# Substitutions in an antibody Fv against the toxin RelE

Target, the bacterial addiction module toxin RelE: MQRRGELLPRARKDLEALPLSIQDQIIAKIELLRDFPELGPAMVDAFQGYRAILAAKNSYRVVYRILADDLVEVAYIRQCARQTRLRLVRGKE

Starting Fv: VH: EVQLVQSGAEVKKPGESLKISCKGSGYNISLYYIAWVRQMPGKGLEWMGMIRTSTSTTRYSPSFQGQVTISADKSITTAYLQWSSLKASDTAMYYCARDDYLFKRSLDYWGQGTLVTVSS VL: DIVMTQTPLSSPVTLGQPASISCRSSQSKNPEIFKKFLSWLQQRPGQPPRLLIYKASNRESGVPDRFSGSGAGTDFTLKISRVEAEDVGVYYCMQSLKSPPTFGGGTKVEIK

The predicted pose of the binder on its target:
Amino acid sequence: MQRRGELLPRARKDLEALPLSIQDQIIAKIELLRDFPELGPAMVDAFQGYRAILAAKNSYRVVYRILADDLVEVAYIRQCARQTRLRLVRGKE
Amino acid sequence: EVQLVQSGAEVKKPGESLKISCKGSGYNISLYYIAWVRQMPGKGLEWMGMIRTSTSTTRYSPSFQGQVTISADKSITTAYLQWSSLKASDTAMYYCARDDYLFKRSLDYWGQGTLVTVSS
Amino acid sequence: DIVMTQTPLSSPVTLGQPASISCRSSQSKNPEIFKKFLSWLQQRPGQPPRLLIYKASNRESGVPDRFSGSGAGTDFTLKISRVEAEDVGVYYCMQSLKSPPTFGGGTKVEIK
């Protein structure tokens, strides 16, 4: 079993801003990508080469790419339904 | 400040069981594993395994699989290393270390070590 | 397992002089990403190891700038520009790309 995930500085900052329970759920999804790197559908246009997968009950999008030797590089994490889910996430802190 | 505080030194006889601890504080436990590293007297470092205390997800070096048990209690942010039956060859210093597996990809904070001496 | 070979095994150095420690990996399959998983540790006598360098060249917070890491592919170097008495100890490289993570055999830096 190889350790094959990396957070770019932006992605680490995005993750650290979230409540711990949400962080755990997102990290679990990132670790799943180690075994199934193509699980997220490919993105197009300006994000060619990147993929996205949903995490934390589909509240967050994890944008990543696959590098050589199946290394998964997470570029950023964004909320999908910002107005409602953002307030609920902050209230659960 | 990040701290990893290990349980005290142990003197044991072959065949006895042992459980040593590593209590973490001052950091976000979701982002890190706790690794266990053995250093036999006068020798180098050996990675034994690791655990993510928030989820108890555990991985072992093939050399230590079945030889020790790594566990955690997330309510007190503590990782454990356990033997069911110690051998004289288990005499060593045992370190826990924080693994920044998602960014630094390295062991960035270390406990003070637990010396385990196993002799008849 | 990936074998990390360090040279020299022992490096006696005069105070104020430079020291250079080499680390070579047995695995070369992915040379372009290997450096992201290469780190250097220092273990002073009677102390636990301490992270010096991560991702081959990034100095950990609190590490003096006389320590520098470099390298690519399978060959990496830790340099101490001017050795001080507090730099006595054993230095280890570590790879974390392939499980299990492995350490080099260590290089002992001593004052002569």

The site on RelE includes strand residues Arg4, Glu6, Leu7, Leu71 and Glu73, and helical residues Arg12, Asp24, Ile27 and Glu31. Binder residues are marked HC (heavy chain) or LC (light chain), unmarked residues are RelE's, and numbering is sequential along each chain. Nothing here was measured: all structures and outcomes are computed.

## HC tyrosine 33 to lysine

Problem: The starting design cannot be placed reliably on RelE, so this tyrosine's contacts are unknown. Does the lysine variant outperform it in predicted binding?

Solution: No, it underperforms and is dropped. Its placement is also uncertain, so contacts cannot explain why.

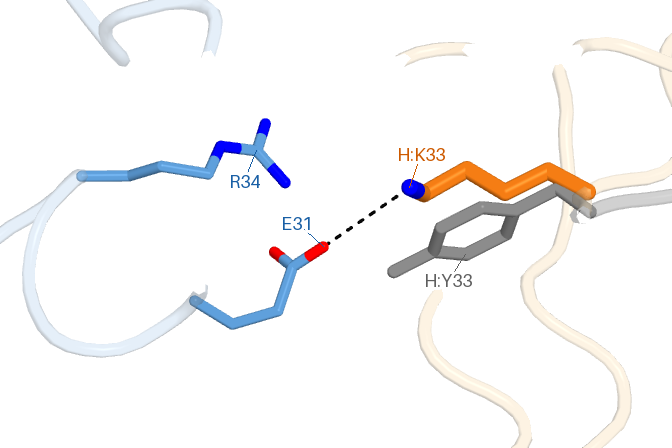
HC tyrosine 33 (gray) to lysine (orange), with target Glu31 and Arg34 in blue. Each close-up shows one of several predicted models, with close polar atoms joined by dashes; some don't hold up in repeat predictions, and the text doesn't count them.

## HC leucine 31 to aspartate

Problem: This CDR-H1 leucine has no established partners. With aspartate, is the binder predicted to become less sticky?

Solution: Yes, less sticky, and leucine stays. A charge may suit this spot poorly, but there is no dependable structure to check.

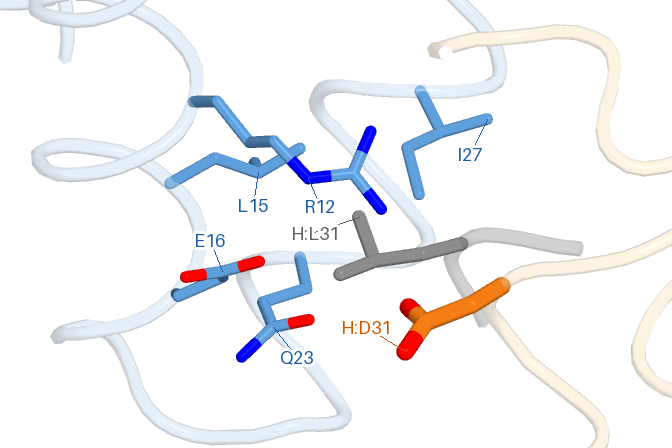
HC leucine 31 to aspartate, with target Leu15, Glu16 and Ile27.

## LC isoleucine 33 to tyrosine and lysine 36 to asparagine

Problem: Neither CDR-L1 residue has known contacts. Say what these substitutions do to the modelled interaction.

Solution: They loosen it, so the start remains the running best. The docking is still too uncertain to suggest a cause.

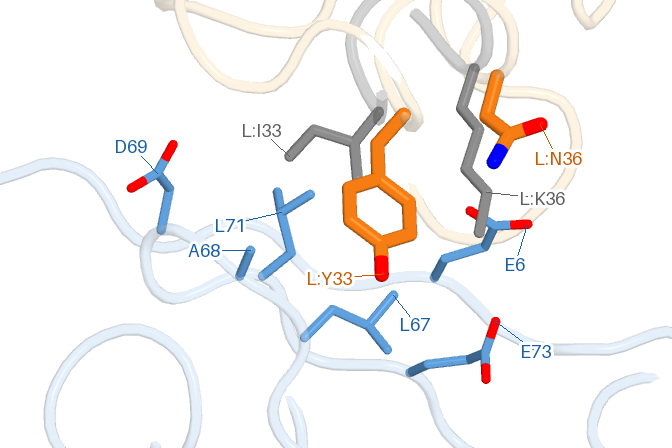
LC isoleucine 33 to tyrosine and lysine 36 to asparagine, with target Glu6, Leu71 and Glu73.

## HC lysine 104 to asparagine

Problem: This CDR-H3 lysine's partners are likewise unresolved. Does the asparagine variant outperform the running best in predicted binding?

Solution: Yes, it outperforms and is carried forward. The binder now has a defined position, with HC Asn104 hydrogen-bonding to Arg4 and Glu6. A neutral amide probably serves both charges, whereas lysine could repel Arg4.

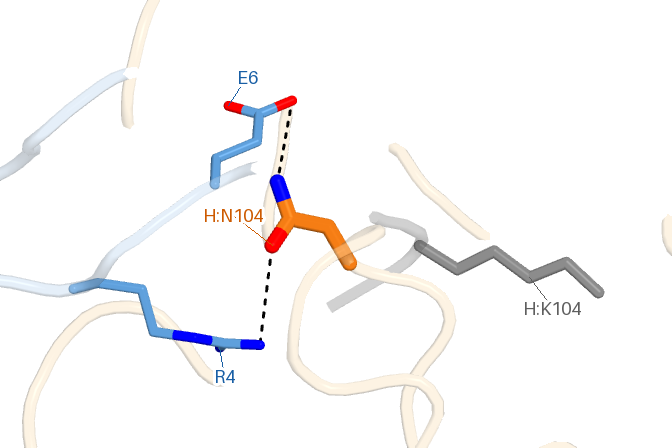
HC lysine 104 to asparagine, with target Arg4 and Glu6.

## HC serine 30 to alanine, arginine 52 to isoleucine and arginine 59 to tyrosine

Problem: HC Ser30 hydrogen-bonds to Asp24, HC Arg52 forms salt bridges with Asp24 and Glu31, and HC Arg59 bonds to Gln2 near the like-charged Arg34. Is this variant predicted to be less sticky?

Solution: No, about equally sticky, and it is not kept. Alanine touches Gln23, isoleucine meets Glu31, and tyrosine hydrogen-bonds to Glu31 and Arg34. New bonds and reduced repulsion may offset the lost salt bridges.

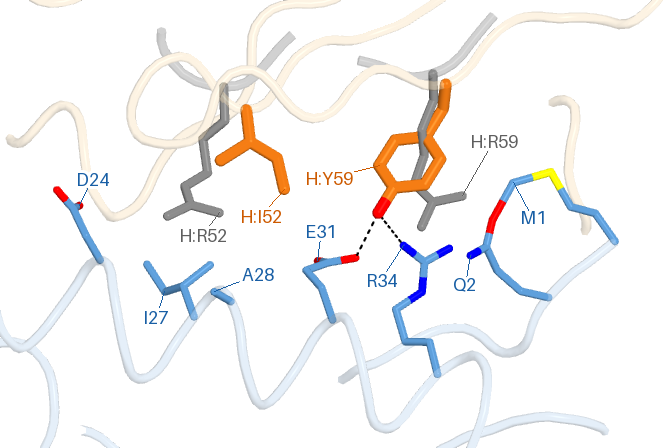
HC arginine 59 to tyrosine and arginine 52 to isoleucine, with target Asp24, Glu31 and Arg34.

## HC serine 54 to proline and leucine 102 to valine

Problem: The serine hydrogen-bonds to Asp24. The leucine pairs backbones with Leu7 and rests against Leu7 and Ile27. Say what the substitutions do to the modelled interaction.

Solution: They loosen it and are discarded. The binder's placement turns uncertain again. Proline might distort CDR-H2, or the shorter valine might miss its hydrophobic partners.

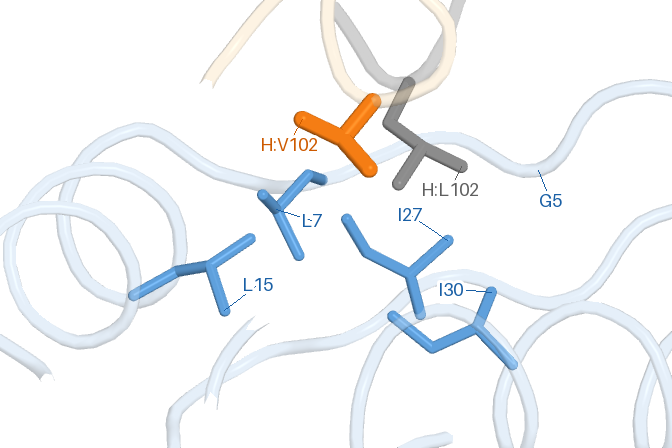
HC leucine 102 to valine, with target Leu7, Ile27 and Ile30.

## HC threonine 55 to serine and phenylalanine 103 to glycine

Problem: The threonine grazes Asp24, while the phenylalanine lies against Pro9 and Arg12. Does this variant outperform the running best in predicted binding?

Solution: Yes, by a wide margin, and both substitutions are kept. Serine makes no lasting contact, but the backbones of HC Gly103 and HC Asp100 now hydrogen-bond to Arg4, and LC Phe37 meets Glu6. HC Ser30 and HC Ser54 release Asp24. Removing the ring plausibly lets CDR-H3 settle around Arg4, though neither substitution is tested alone.

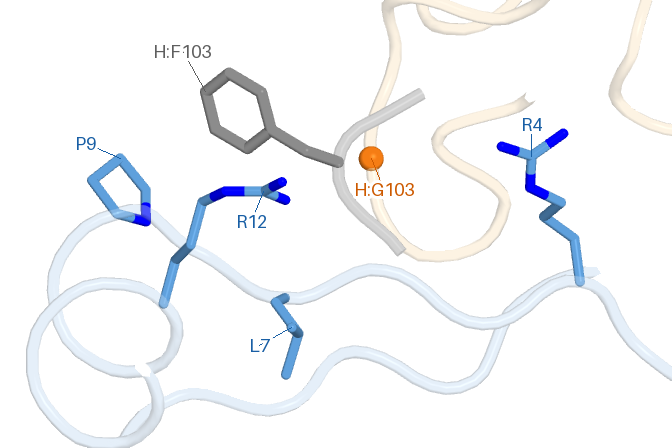
HC phenylalanine 103 to glycine, with target Arg4, Pro9 and Arg12.

## HC aspartate 100 to glycine

Problem: The aspartate forms a salt bridge with Arg12, and its backbone bonds to Arg4. With glycine, is the binder expected to become less sticky?

Solution: Yes, far less sticky, so aspartate stays. Glycine retains the backbone bond but loses the salt bridge, while HC Tyr101 releases Arg4 and some CDR-L1 packing disappears. The charge pair probably anchors the wider interface.

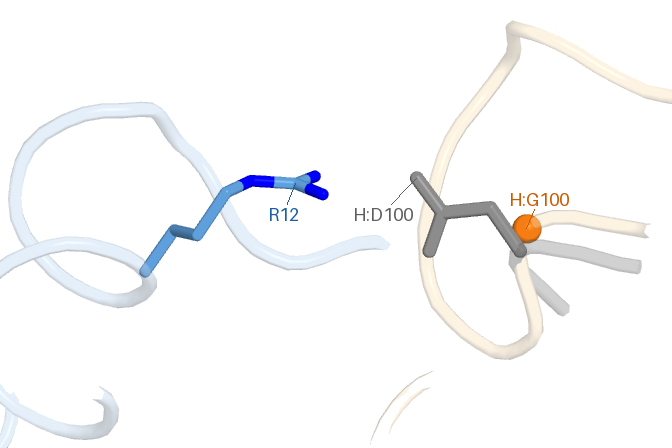
HC aspartate 100 to glycine, with target Arg12.

## HC leucine 31 to isoleucine, HC serine 106 to isoleucine and LC lysine 35 to leucine

Problem: The leucine contacts Leu15, Glu16 and Ile27, the serine brushes Arg4, and the lysine has no consistent partner. Say what the substitutions do to the modelled interaction.

Solution: Nothing notable; the interaction holds, and the running best stands. HC Ile31 retains Leu15 and Glu16, while the other two positions remain peripheral. Polar contacts gained elsewhere bring no evident benefit.

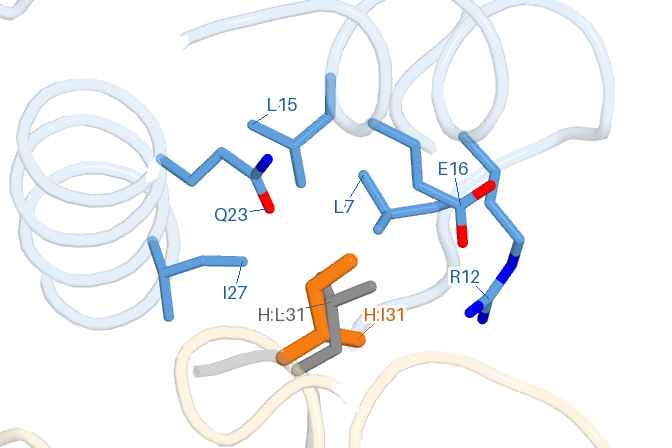
HC leucine 31 to isoleucine, with target Leu15, Glu16 and Ile27.

## HC tyrosine 32 to phenylalanine

Problem: This tyrosine only skims Arg12. Does the phenylalanine variant outperform the running best in predicted binding?

Solution: No, they perform alike, and tyrosine stays. Phenylalanine meets Arg12 just as lightly, suggesting the hydroxyl contributes little.

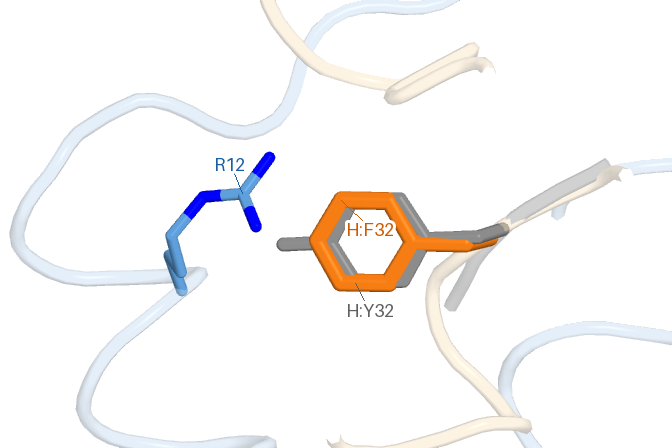
HC tyrosine 32 to phenylalanine, with target Arg12.

## HC serine 30 to phenylalanine, HC aspartate 100 to tryptophan and LC isoleucine 33 to phenylalanine

Problem: The serine now bonds to Gln23, the aspartate holds Arg4 and Arg12, and the isoleucine contacts Leu67, Asp70 and Leu71. Is this variant predicted to be less sticky?

Solution: Yes, much less sticky, and it is dropped. HC Phe30 lies on Leu20 and Asp24, HC Trp100 on Leu7, and LC Phe33 on Leu67 and Leu71. This packing apparently cannot replace the aspartate's bonds and a lost salt bridge between LC Lys36 and Glu73.

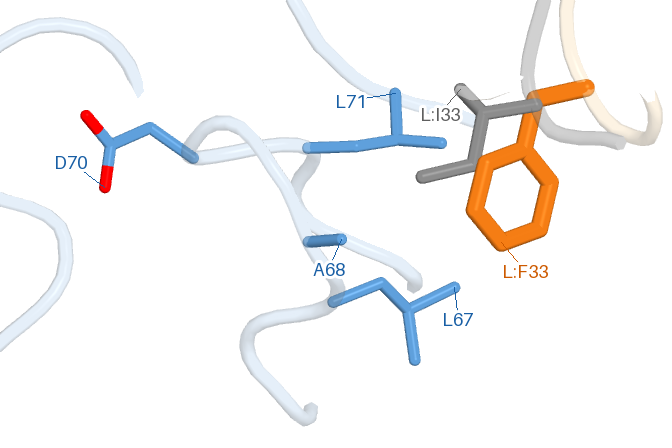
LC isoleucine 33 to phenylalanine, with target Leu67, Asp70 and Leu71.

## HC asparagine 28 to valine and serine 30 to asparagine

Problem: Both original residues hydrogen-bond to Gln23. Say what replacing them does to the modelled interaction.

Solution: Little changes, and neither substitution is kept. Valine hardly reaches Leu20, while HC Asn30 bonds to Asp24 and the Leu20 backbone. This looks like an even trade of hydrogen bonds.

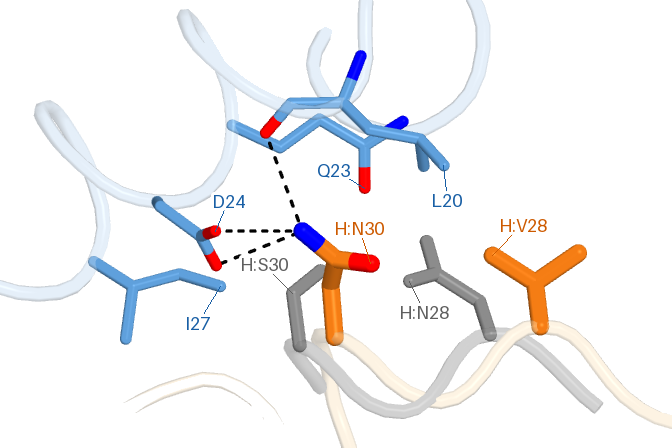
HC serine 30 to asparagine and asparagine 28 to valine, with target Leu20, Gln23 and Asp24.

## HC tyrosine 33 to arginine, aspartate 100 to leucine and tyrosine 101 to valine

Problem: Both tyrosines hydrogen-bond to Glu31, the aspartate pairs with Arg12, and the backbone at HC 100 and 101 holds Arg4. Does this variant outperform the running best in predicted binding?

Solution: No, it underperforms and is set aside. The new arginine pairs with Glu31 but approaches the positive Arg34. Leucine rests against Arg12, and valine touches Ile27 while its backbone bonds to Arg12. Losing the Arg12 salt bridge and those Arg4 bonds probably outweighs the gains.

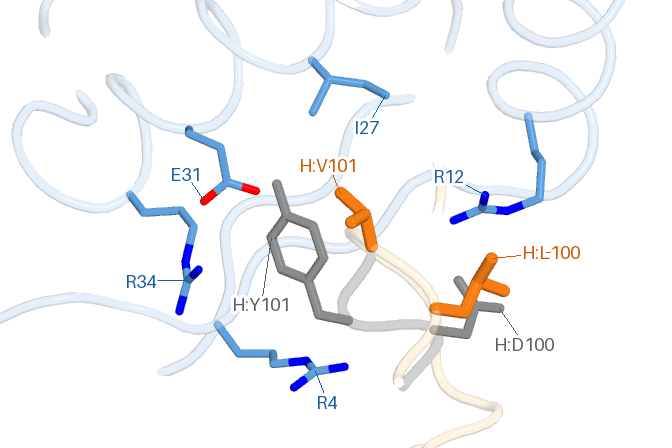
HC tyrosine 101 to valine and aspartate 100 to leucine, with target Arg4, Arg12 and Glu31.

## HC arginine 59 to tryptophan, HC leucine 102 to asparagine and LC leucine 97 to aspartate

Problem: HC Arg59 grazes Gln2, HC Leu102 nestles among Gly5, Leu7 and Ile30, and LC Leu97 contacts Arg4 and Asp70. Is this variant expected to be less sticky?

Solution: Yes, far less sticky, so it is discarded. Tryptophan meets Met1, asparagine bonds to the Leu7 backbone, and aspartate forms a salt bridge with Arg4. However, Arg4 loses its bonds to the backbone at HC 100, 101 and 103. That disruption and the lost hydrophobic packing are both plausible causes.

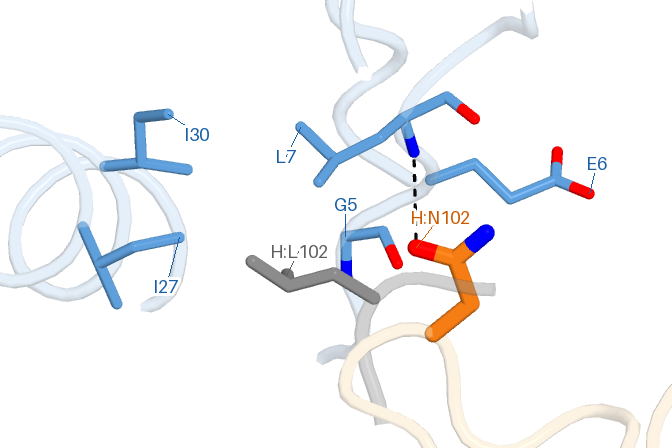
HC leucine 102 to asparagine, with target Gly5, Leu7 and Ile30.

## HC serine 30 to arginine, HC tyrosine 101 to phenylalanine and LC lysine 36 to arginine

Problem: The serine bonds to Gln23, the tyrosine contacts Arg4, Glu31 and Arg34, and the lysine pairs with Glu6 and Glu73. Say what the substitutions do to the modelled interaction.

Solution: They tighten it, and all are kept. HC Arg30 lies along Leu20, Gln23 and Ile27 and forms a salt bridge with Asp24, while HC Arg52 switches from Asp24 to Glu31. Phenylalanine retains the Arg4 backbone bond and Glu31 packing, and LC Arg36 keeps both glutamates. Better charge pairing along the helix may explain the gain, but no substitution is isolated.

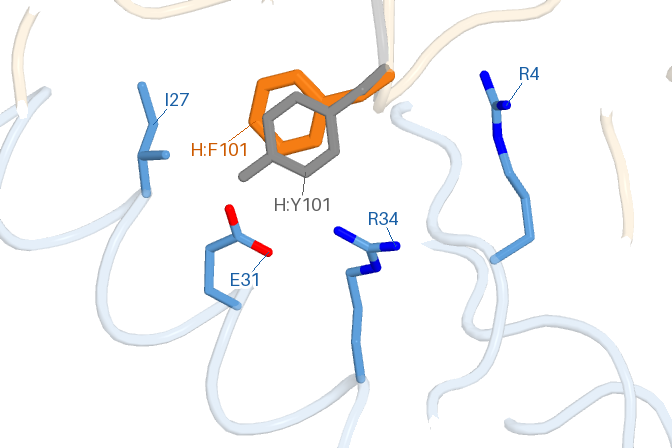
HC tyrosine 101 to phenylalanine, with target Arg4, Glu31 and Arg34.

## What RelE wants from a binder

The overall best design combines HC Arg30, Ser55, Phe101, Gly103 and Asn104 with LC Arg36. It is predicted to bind far better than the start, through a confidently modelled interface.

Final Fv: VH: EVQLVQSGAEVKKPGESLKISCKGSGYNIRLYYIAWVRQMPGKGLEWMGMIRTSSSTTRYSPSFQGQVTISADKSITTAYLQWSSLKASDTAMYYCARDDFLGNRSLDYWGQGTLVTVSS VL: DIVMTQTPLSSPVTLGQPASISCRSSQSKNPEIFKRFLSWLQQRPGQPPRLLIYKASNRESGVPDRFSGSGAGTDFTLKISRVEAEDVGVYYCMQSLKSPPTFGGGTKVEIK

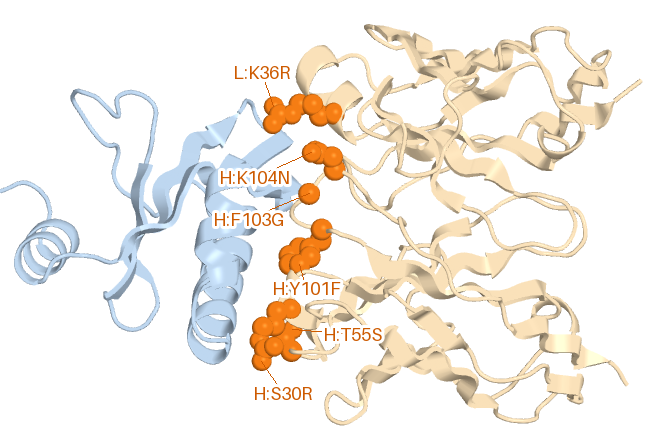
The final complex, with RelE pale blue, the binder pale orange and side chains that differ from the start as orange spheres.

The predictions favor a CDR-H3 whose backbone holds Arg4, with aspartate at HC 100 for Arg12, an aromatic ring at HC 101 against Glu31, and leucine at HC 102 against Leu7 and Ile30. Glycine at HC 103 and a neutral amide at HC 104 complete this core.

Around it, they favor positive side chains at HC 30, HC 52 and LC 36 facing RelE's acidic residues, and hydrophobic ones at HC 31 and LC 33, 37 and 97, although most of these preferences rest on contacts or combined substitutions.

They argue against lysine at HC 33 or 104, aspartate at HC 31, and replacing HC Asp100 or, less certainly, HC Leu102. Extra packing or a new salt bridge does not appear to repay disturbing the bonds to Arg4 and Arg12.